User: The target is a DUF3805 domain-containing protein from Bacteroidota: MSTKLNLILALILIFFNLTSMSQIEMRKYIPTTERYHIFYPKDYFLNEDEDGIVTITSPNGETNMTLSGYEANGGVDAKVLTEFMATLTEDYELQTEPKIEQFGQGLKISGEYRKDGNDWLWKIFSENKAIVVVSVNGDGILMDEQIKLNEFMLQNFELYSSV
The starting binder is a nanobody: QVQLVESGGGLVQAGGSLRLSCAASGFTSSNGFRAWYRQAPGKEREWVAAILIVNGETRYADSVKGRFTISRDNAKNTVYLQMNSLKPEDTAVYYCNVIPRFGRPGTIRYWGQGTQVTVSA

Predicted starting complex, target first:
Amino acid sequence: MSTKLNLILALILIFFNLTSMSQIEMRKYIPTTERYHIFYPKDYFLNEDEDGIVTITSPNGETNMTLSGYEANGGVDAKVLTEFMATLTEDYELQTEPKIEQFGQGLKISGEYRKDGNDWLWKIFSENKAIVVVSVNGDGILMDEQIKLNEFMLQNFELYSSV
Amino acid sequence: QVQLVESGGGLVQAGGSLRLSCAASGFTSSNGFRAWYRQAPGKEREWVAAILIVNGETRYADSVKGRFTISRDNAKNTVYLQMNSLKPEDTAVYYCNVIPRFGRPGTIRYWGQGTQVTVSA
Repeated sequence: MSTKLNLILALILIFFNLTSMSQIEMRKYIPTTERYHIFYPKDYFLNEDEDGIVTITSPNGETNMTLSGYEANGGVDAKVLTEFMATLTEDYELQTEPKIEQFGQGLKISGEYRKDGNDWLWKIFSENKAIVVVSVNGDGILMDEQIKLNEFMLQNFELYSSV
Repeated sequence: QVQLVESGGGLVQAGGSLRLSCAASGFTSSNGFRAWYRQAPGKEREWVAAILIVNGETRYADSVKGRFTISRDNAKNTVYLQMNSLKPEDTAVYYCNVIPRFGRPGTIRYWGQGTQVTVSA
């Protein structure tokens, strides 16, 4: 099979996957604290508990995303985010060095972990005094399609300031 | 110690019905779920249905929608799978599955021993 034909087939598969993801019917949820919104597939479970922690779970339970909002008492810089992540993930096995990136006017930190036989993705978003902690776990390994869907749920993620 | 006991499997003709039960013990649950999976010989285990314990919301695999109903009895810590209009393709070992709690700390999934369902043509 020619190199040009193989490239064309690869591009077709990439476009097909993108259209499949965009065809997932999504719902929007704004937690009771109104500190952020999240989009999630309509067939996923969503529950907000009495502490304002949101859980979003695939129908088969193979992936779970947990979100919780906080308000910082002071400035949030890279050192603060790194220390907060380390505290939250103290009992987790780090797989790669956590990565700090620009997020709006603030910062985000992301890390990959394992715990109790499952893959975990942890992220902390900060802007102004708003902080949102996100964790995603698999049932064993997080498959590529699960990771991509979780990234799509967080695409254009925004934090709402009460100021 | 978490324990899951499935029951209600058996042999049934196509078009018939069975009701599976999964009694759970050894944990407290506030926001977890229960699910049924099945595995036919030579195939990978596949998800069938799930129910969220806190509010009773349900989800179904496309292959069983309209034929199967998952339900709960929280007082007995038990979930049921009502299987109607059974087909030979539904023949499998059915497993109860539990995640007692979502969120922090981590989420852990538990499996039952399974109950055989055989649907004859």
Where do they meet?

Reply: All structures and outcomes here are computed, not measured. Numbering runs sequentially along each chain, without an antibody scheme. The binder's CDR1, CDR2 and framework cover the target's strand residue F45 and its P59–G61 loop, while CDR3 reaches T55, T57, N64 and D139. Each round is compared with the parent, the best design so far.

User: The binder's L52, in CDR2, rests on target F45, while T107, in CDR3, has no steady contact. Does L52->A + T107->I affect binding?

Reply: It seems to: predicted binding weakens sharply, with no reliable pose. Alanine may cover F45 too poorly, though either change could be responsible.

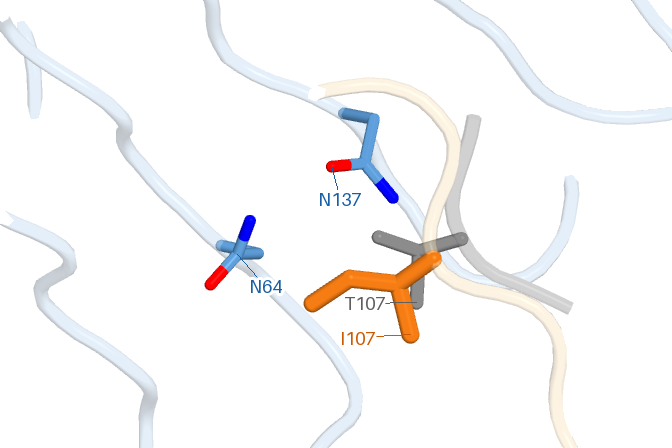
T107->I near target N64 and N137, with the old side chain gray, the new orange and target residues blue. Only one of the repeated predictions is pictured each time, with dashes for its possible hydrogen bonds; only those that persist from model to model count as bonds in the text.

User: CDR3's F102 lies against target T55, T57 and N64. Does L52->N + F102->S give a stronger partner?

Reply: No, a far weaker one is predicted, and its placement is uncertain. Both changes trade hydrophobic surface for small polar groups, probably costing packing.

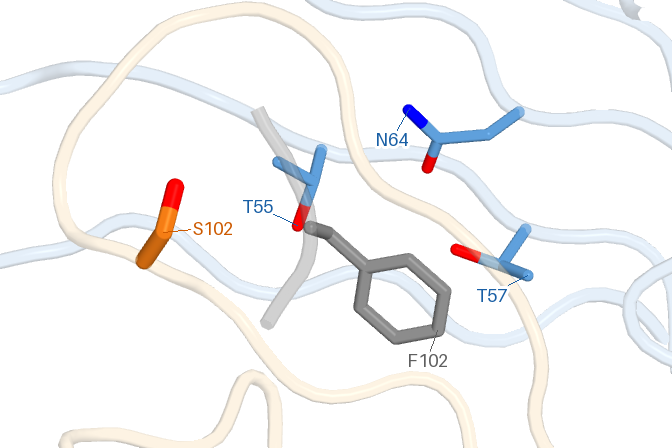
F102->S laid onto the parent's pose, with target T55, T57 and N64.

User: Neighbouring G103 grazes target T55, N64, T66 and W120. Does F102->S + G103->T sacrifice strength?

Reply: Yes, heavily, in the prediction, and no dependable pose emerges. Losing the ring is a recurring suspect, but threonine could also restrict the loop.

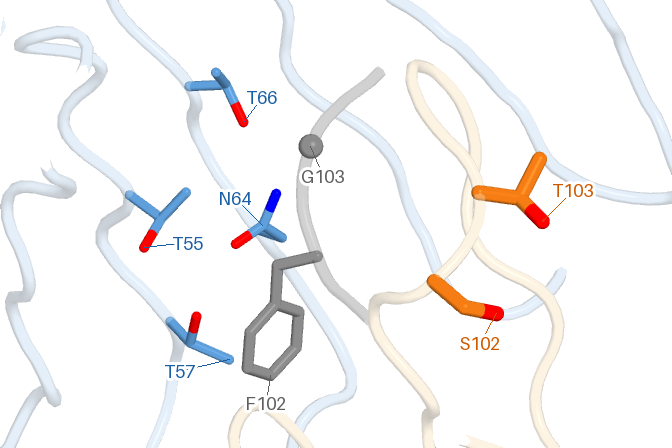
F102->S + G103->T laid onto the parent's pose, with target T55, T57, N64 and T66.

User: CDR2's A50 touches target F45. Is the effect of A50->L on affinity positive, negative or null?

Reply: Strongly negative, as modelled, with no convincing pose. This lone change suggests there is too little room for leucine beside F45.

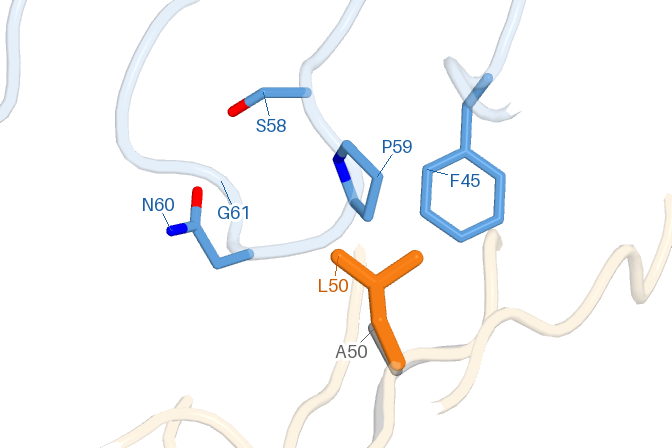
A50->L laid onto the parent's pose, with target F45 and S58–G61.

User: CDR2's R59 hydrogen-bonds to the backbone of target D43 and Y44 and lies against D43, F45 and P59. Does L52->F + R59->H make the binder stick better?

Reply: No, predicted binding is much worse and the pose is unresolved. Histidine lacks arginine's reach, and phenylalanine may crowd F45.

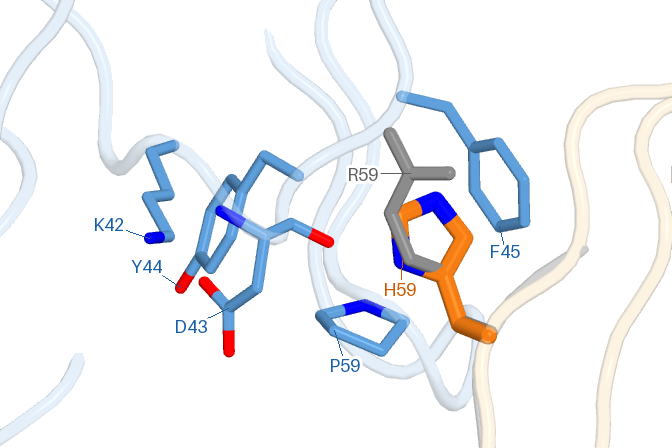
R59->H laid onto the parent's pose, with target K42–F45 and P59.

User: CDR2's V54 only brushes target N47. Does V54->Q + R59->N affect binding?

Reply: It seems to: computed binding falls steeply, without a trustworthy pose. Both rounds that shorten R59 suggest its reach matters, though neither isolates it.

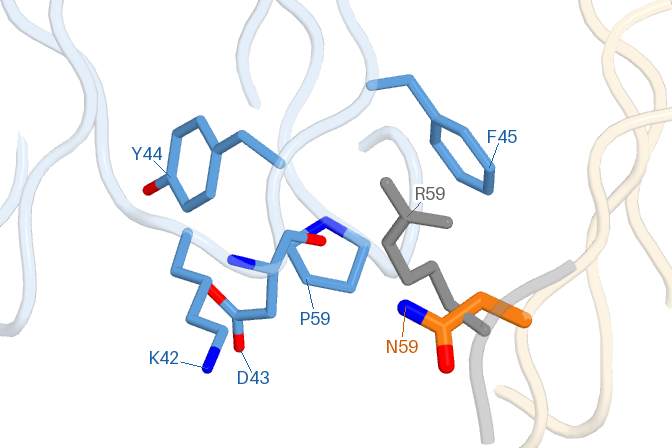
R59->N with target K42–F45 and P59.

User: CDR1's F33 sits against target F45, N60 and G61. Does F33->Y + V54->S give a stronger partner?

Reply: Yes, a far stronger one is predicted, and it becomes the parent. Y33 keeps the ring contacts, adds T57 and P59, and hydrogen-bonds to the backbone of P59, N60 and G61. S54 hydrogen-bonds to target N47. Both new hydroxyls find partners, so either may contribute.

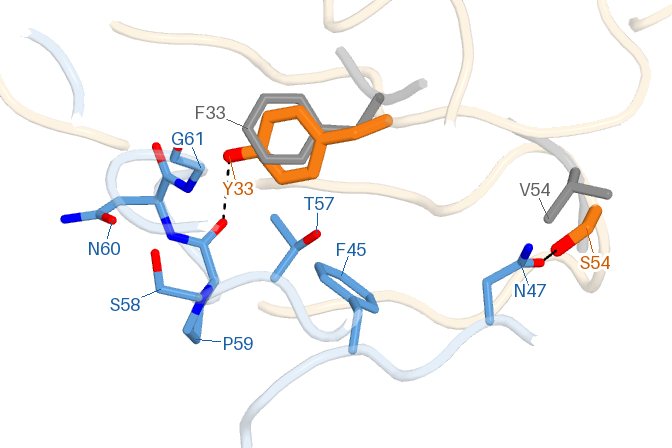
F33->Y + V54->S with target F45, N47 and T57–G61.

User: CDR2's I53 has no lasting contact, and CDR3's I99 now skims target T57, G61 and N64. Does I53->T + I99->Y sacrifice strength?

Reply: No, predicted strength improves, and both changes carry forward. Y99 packs against those residues and hydrogen-bonds to the G61 backbone, while binder R101 gains a salt bridge to target D49. T53 stays off the interface, making tyrosine's longer reach the likelier cause.

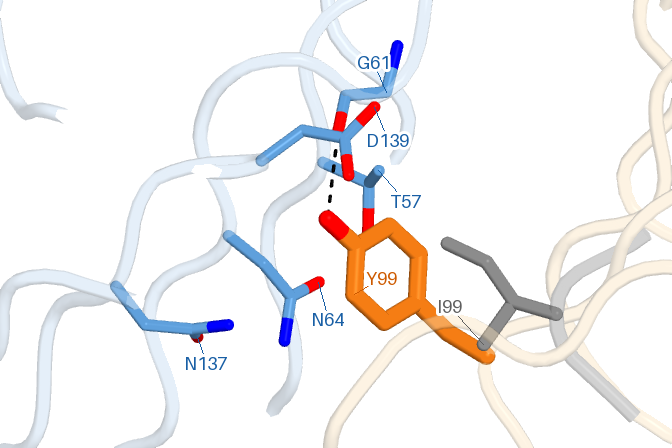
I99->Y with target T57, G61, N64, N137 and D139.

User: CDR3's I108 rests on target D116 and W120. What is the effect of Y99->I + I108->A on affinity?

Reply: Strongly negative in the model. I99 hardly reaches G61, A108 has no steady contact, and R101 loses its salt bridges. Shrinking both side chains probably leaves CDR3 poorly supported.

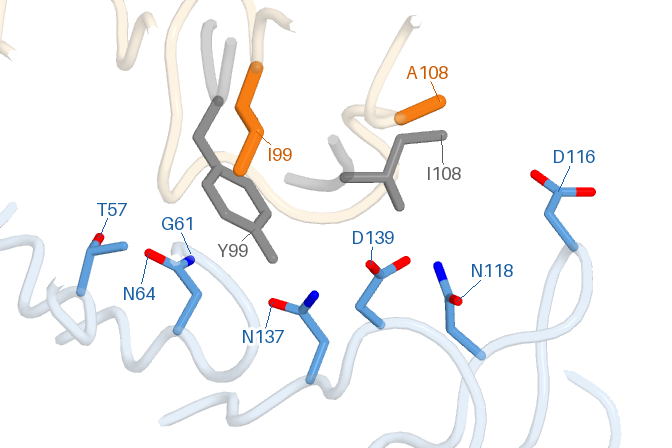
Y99->I + I108->A with target T57, G61, N64, D116, N118, N137 and D139.

User: CDR3's P105 touches target W122. Does Y99->R + P105->A make the binder stick better?

Reply: No, predicted binding stays roughly level, so the parent stands. R99 retains the G61 bond and N64 contact and adds a bond to the target's G138 backbone, while A105 still meets W122. A long hydrogen-bond donor may suffice at 99.

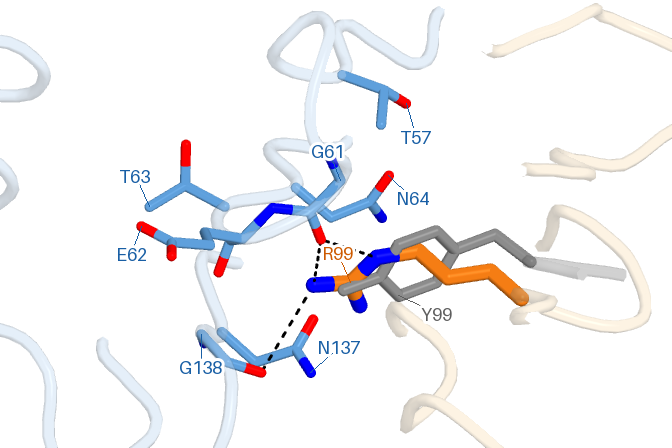
Y99->R with target T57, G61–N64, N137 and G138.

User: Does P105->L, at that same W122 contact, affect binding?

Reply: It doesn't appear to in the prediction, and proline stays. Leucine also packs on W122, apparently adding little. R101's salt bridges disappear, suggesting they are dispensable.

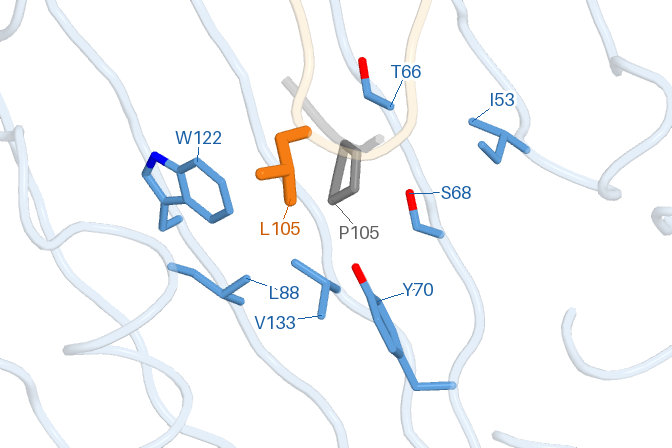
P105->L with target I53, T66, S68, Y70, L88, W122 and V133.

User: Y33 and Y99 both pack on target T57 and bond to the G61 backbone. Does Y33->M + Y99->V give a stronger partner?

Reply: No, a much weaker one is expected, with no credible pose. Neither new side chain can donate those hydrogen bonds, a plausible explanation.

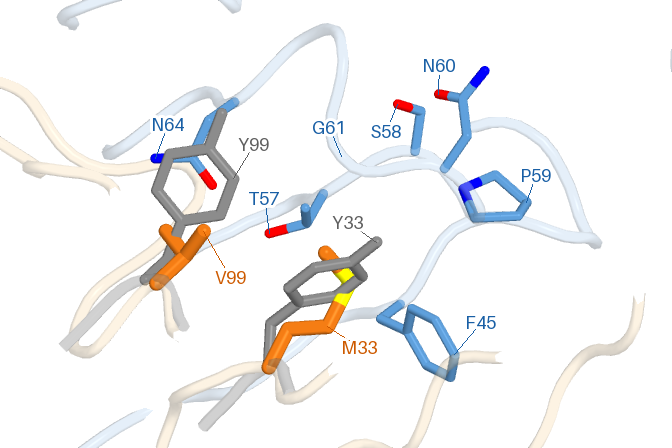
Y33->M + Y99->V laid onto the parent's pose, with target F45, T57–G61 and N64.

User: L52 now touches target F45 and N47, and CDR3's R104 grazes target I53. Does L52->R + R104->L sacrifice strength?

Reply: Yes, predicted strength drops greatly. R52 keeps F45 and bonds to the target's L46 backbone, but the S54–N47 bond goes, and L104 makes no stable contact. Leucine may fit best at 52, although it is never replaced alone.

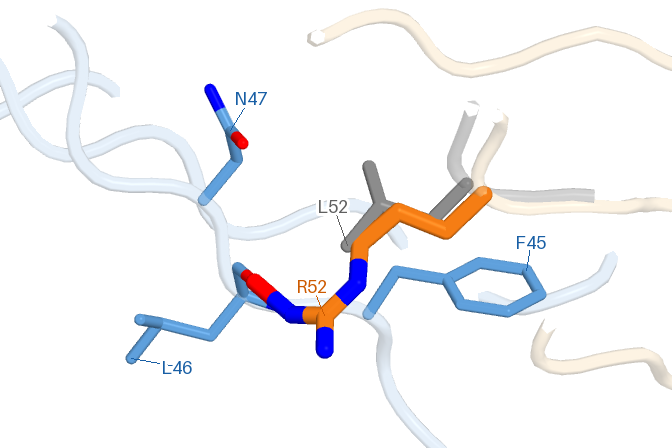
L52->R with target F45, L46 and N47.

User: G103 now brushes target D51 and I53. CDR3's R109 bonds to the target's N60 and G61 backbone and forms a salt bridge with D139. What is the effect of G103->T + R109->H?

Reply: Strongly negative for predicted affinity. T103 bonds to target D49, and H109 still reaches G61 and D139, but the salt bridge and N60 bond vanish, as does Y99's grip on G61. Lost charge, a stiffer loop or both could explain it.

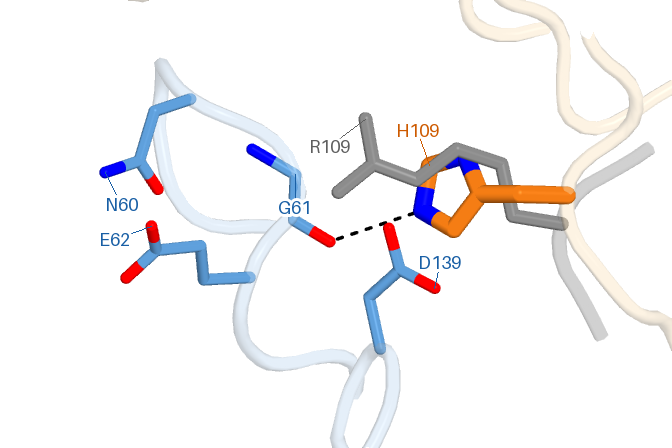
R109->H with target N60, G61, E62 and D139.

User: Back at the W122 contact, does P105->F make the binder stick better?

Reply: Yes, predicted binding improves, making this the parent. F105 packs against target Y70, L88, W122 and V133, and its backbone bonds to S135. The ring seems to fill a hydrophobic patch that proline, alanine and leucine only border.

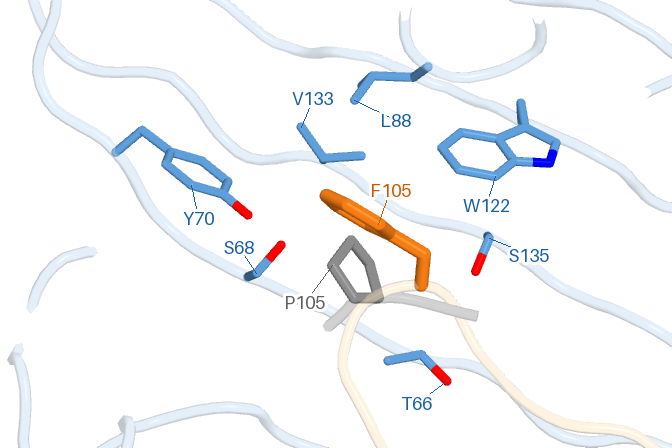
P105->F with target T66, S68, Y70, L88, W122, V133 and S135.

User: Y33 packs on target F45, T57, P59 and G61 and bonds to the P59–G61 backbone. Does Y33->R affect binding?

Reply: It seems to: modelled binding weakens, so tyrosine stays. Arginine keeps only the P59 backbone bond, suggesting that this spot needs a ring's packing as well as a donor.

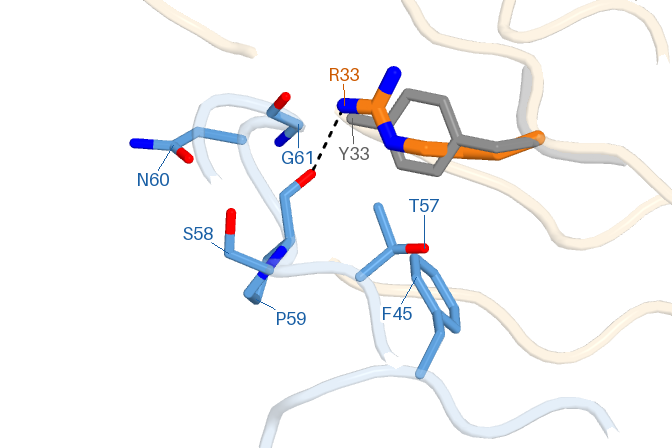
Y33->R with target F45 and T57–G61.

User: Which design is best overall?

Reply: The one carrying F33->Y + I53->T + V54->S + I99->Y + P105->F, confidently placed and predicted to bind far better than the start: QVQLVESGGGLVQAGGSLRLSCAASGFTSSNGYRAWYRQAPGKEREWVAAILTSNGETRYADSVKGRFTISRDNAKNTVYLQMNSLKPEDTAVYYCNVYPRFGRFGTIRYWGQGTQVTVSA

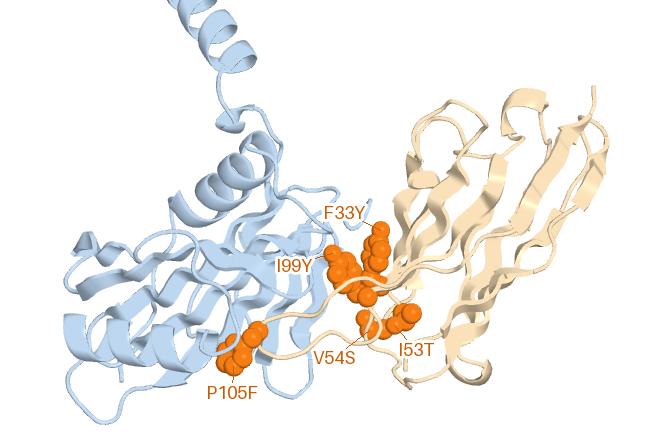
The final complex, target pale blue and binder pale orange, with side chains that differ from the start as orange spheres.

User: What does this target want from a binder?

Reply: The predictions favor hydrogen bonds to the backbone of its P59–G61 loop, supplied by the binder's Y33, framework Y37 and W47, a long donor such as tyrosine or arginine at 99, and R109, which also pairs with target D139.

Around target F45, they favor small A50, medium-sized hydrophobic L52 and long R59, with S54 bonding to target N47. In CDR3, they favor F102 over the target's T55 and F105 in the patch formed by Y70, L88, W122 and V133.

The clearest things to avoid are leucine at 50 and arginine at 33. Paired changes also caution against shortening R59, I108 or R109, putting a branched aliphatic residue at 99, and replacing L52, F102 or G103, though their individual costs remain uncertain.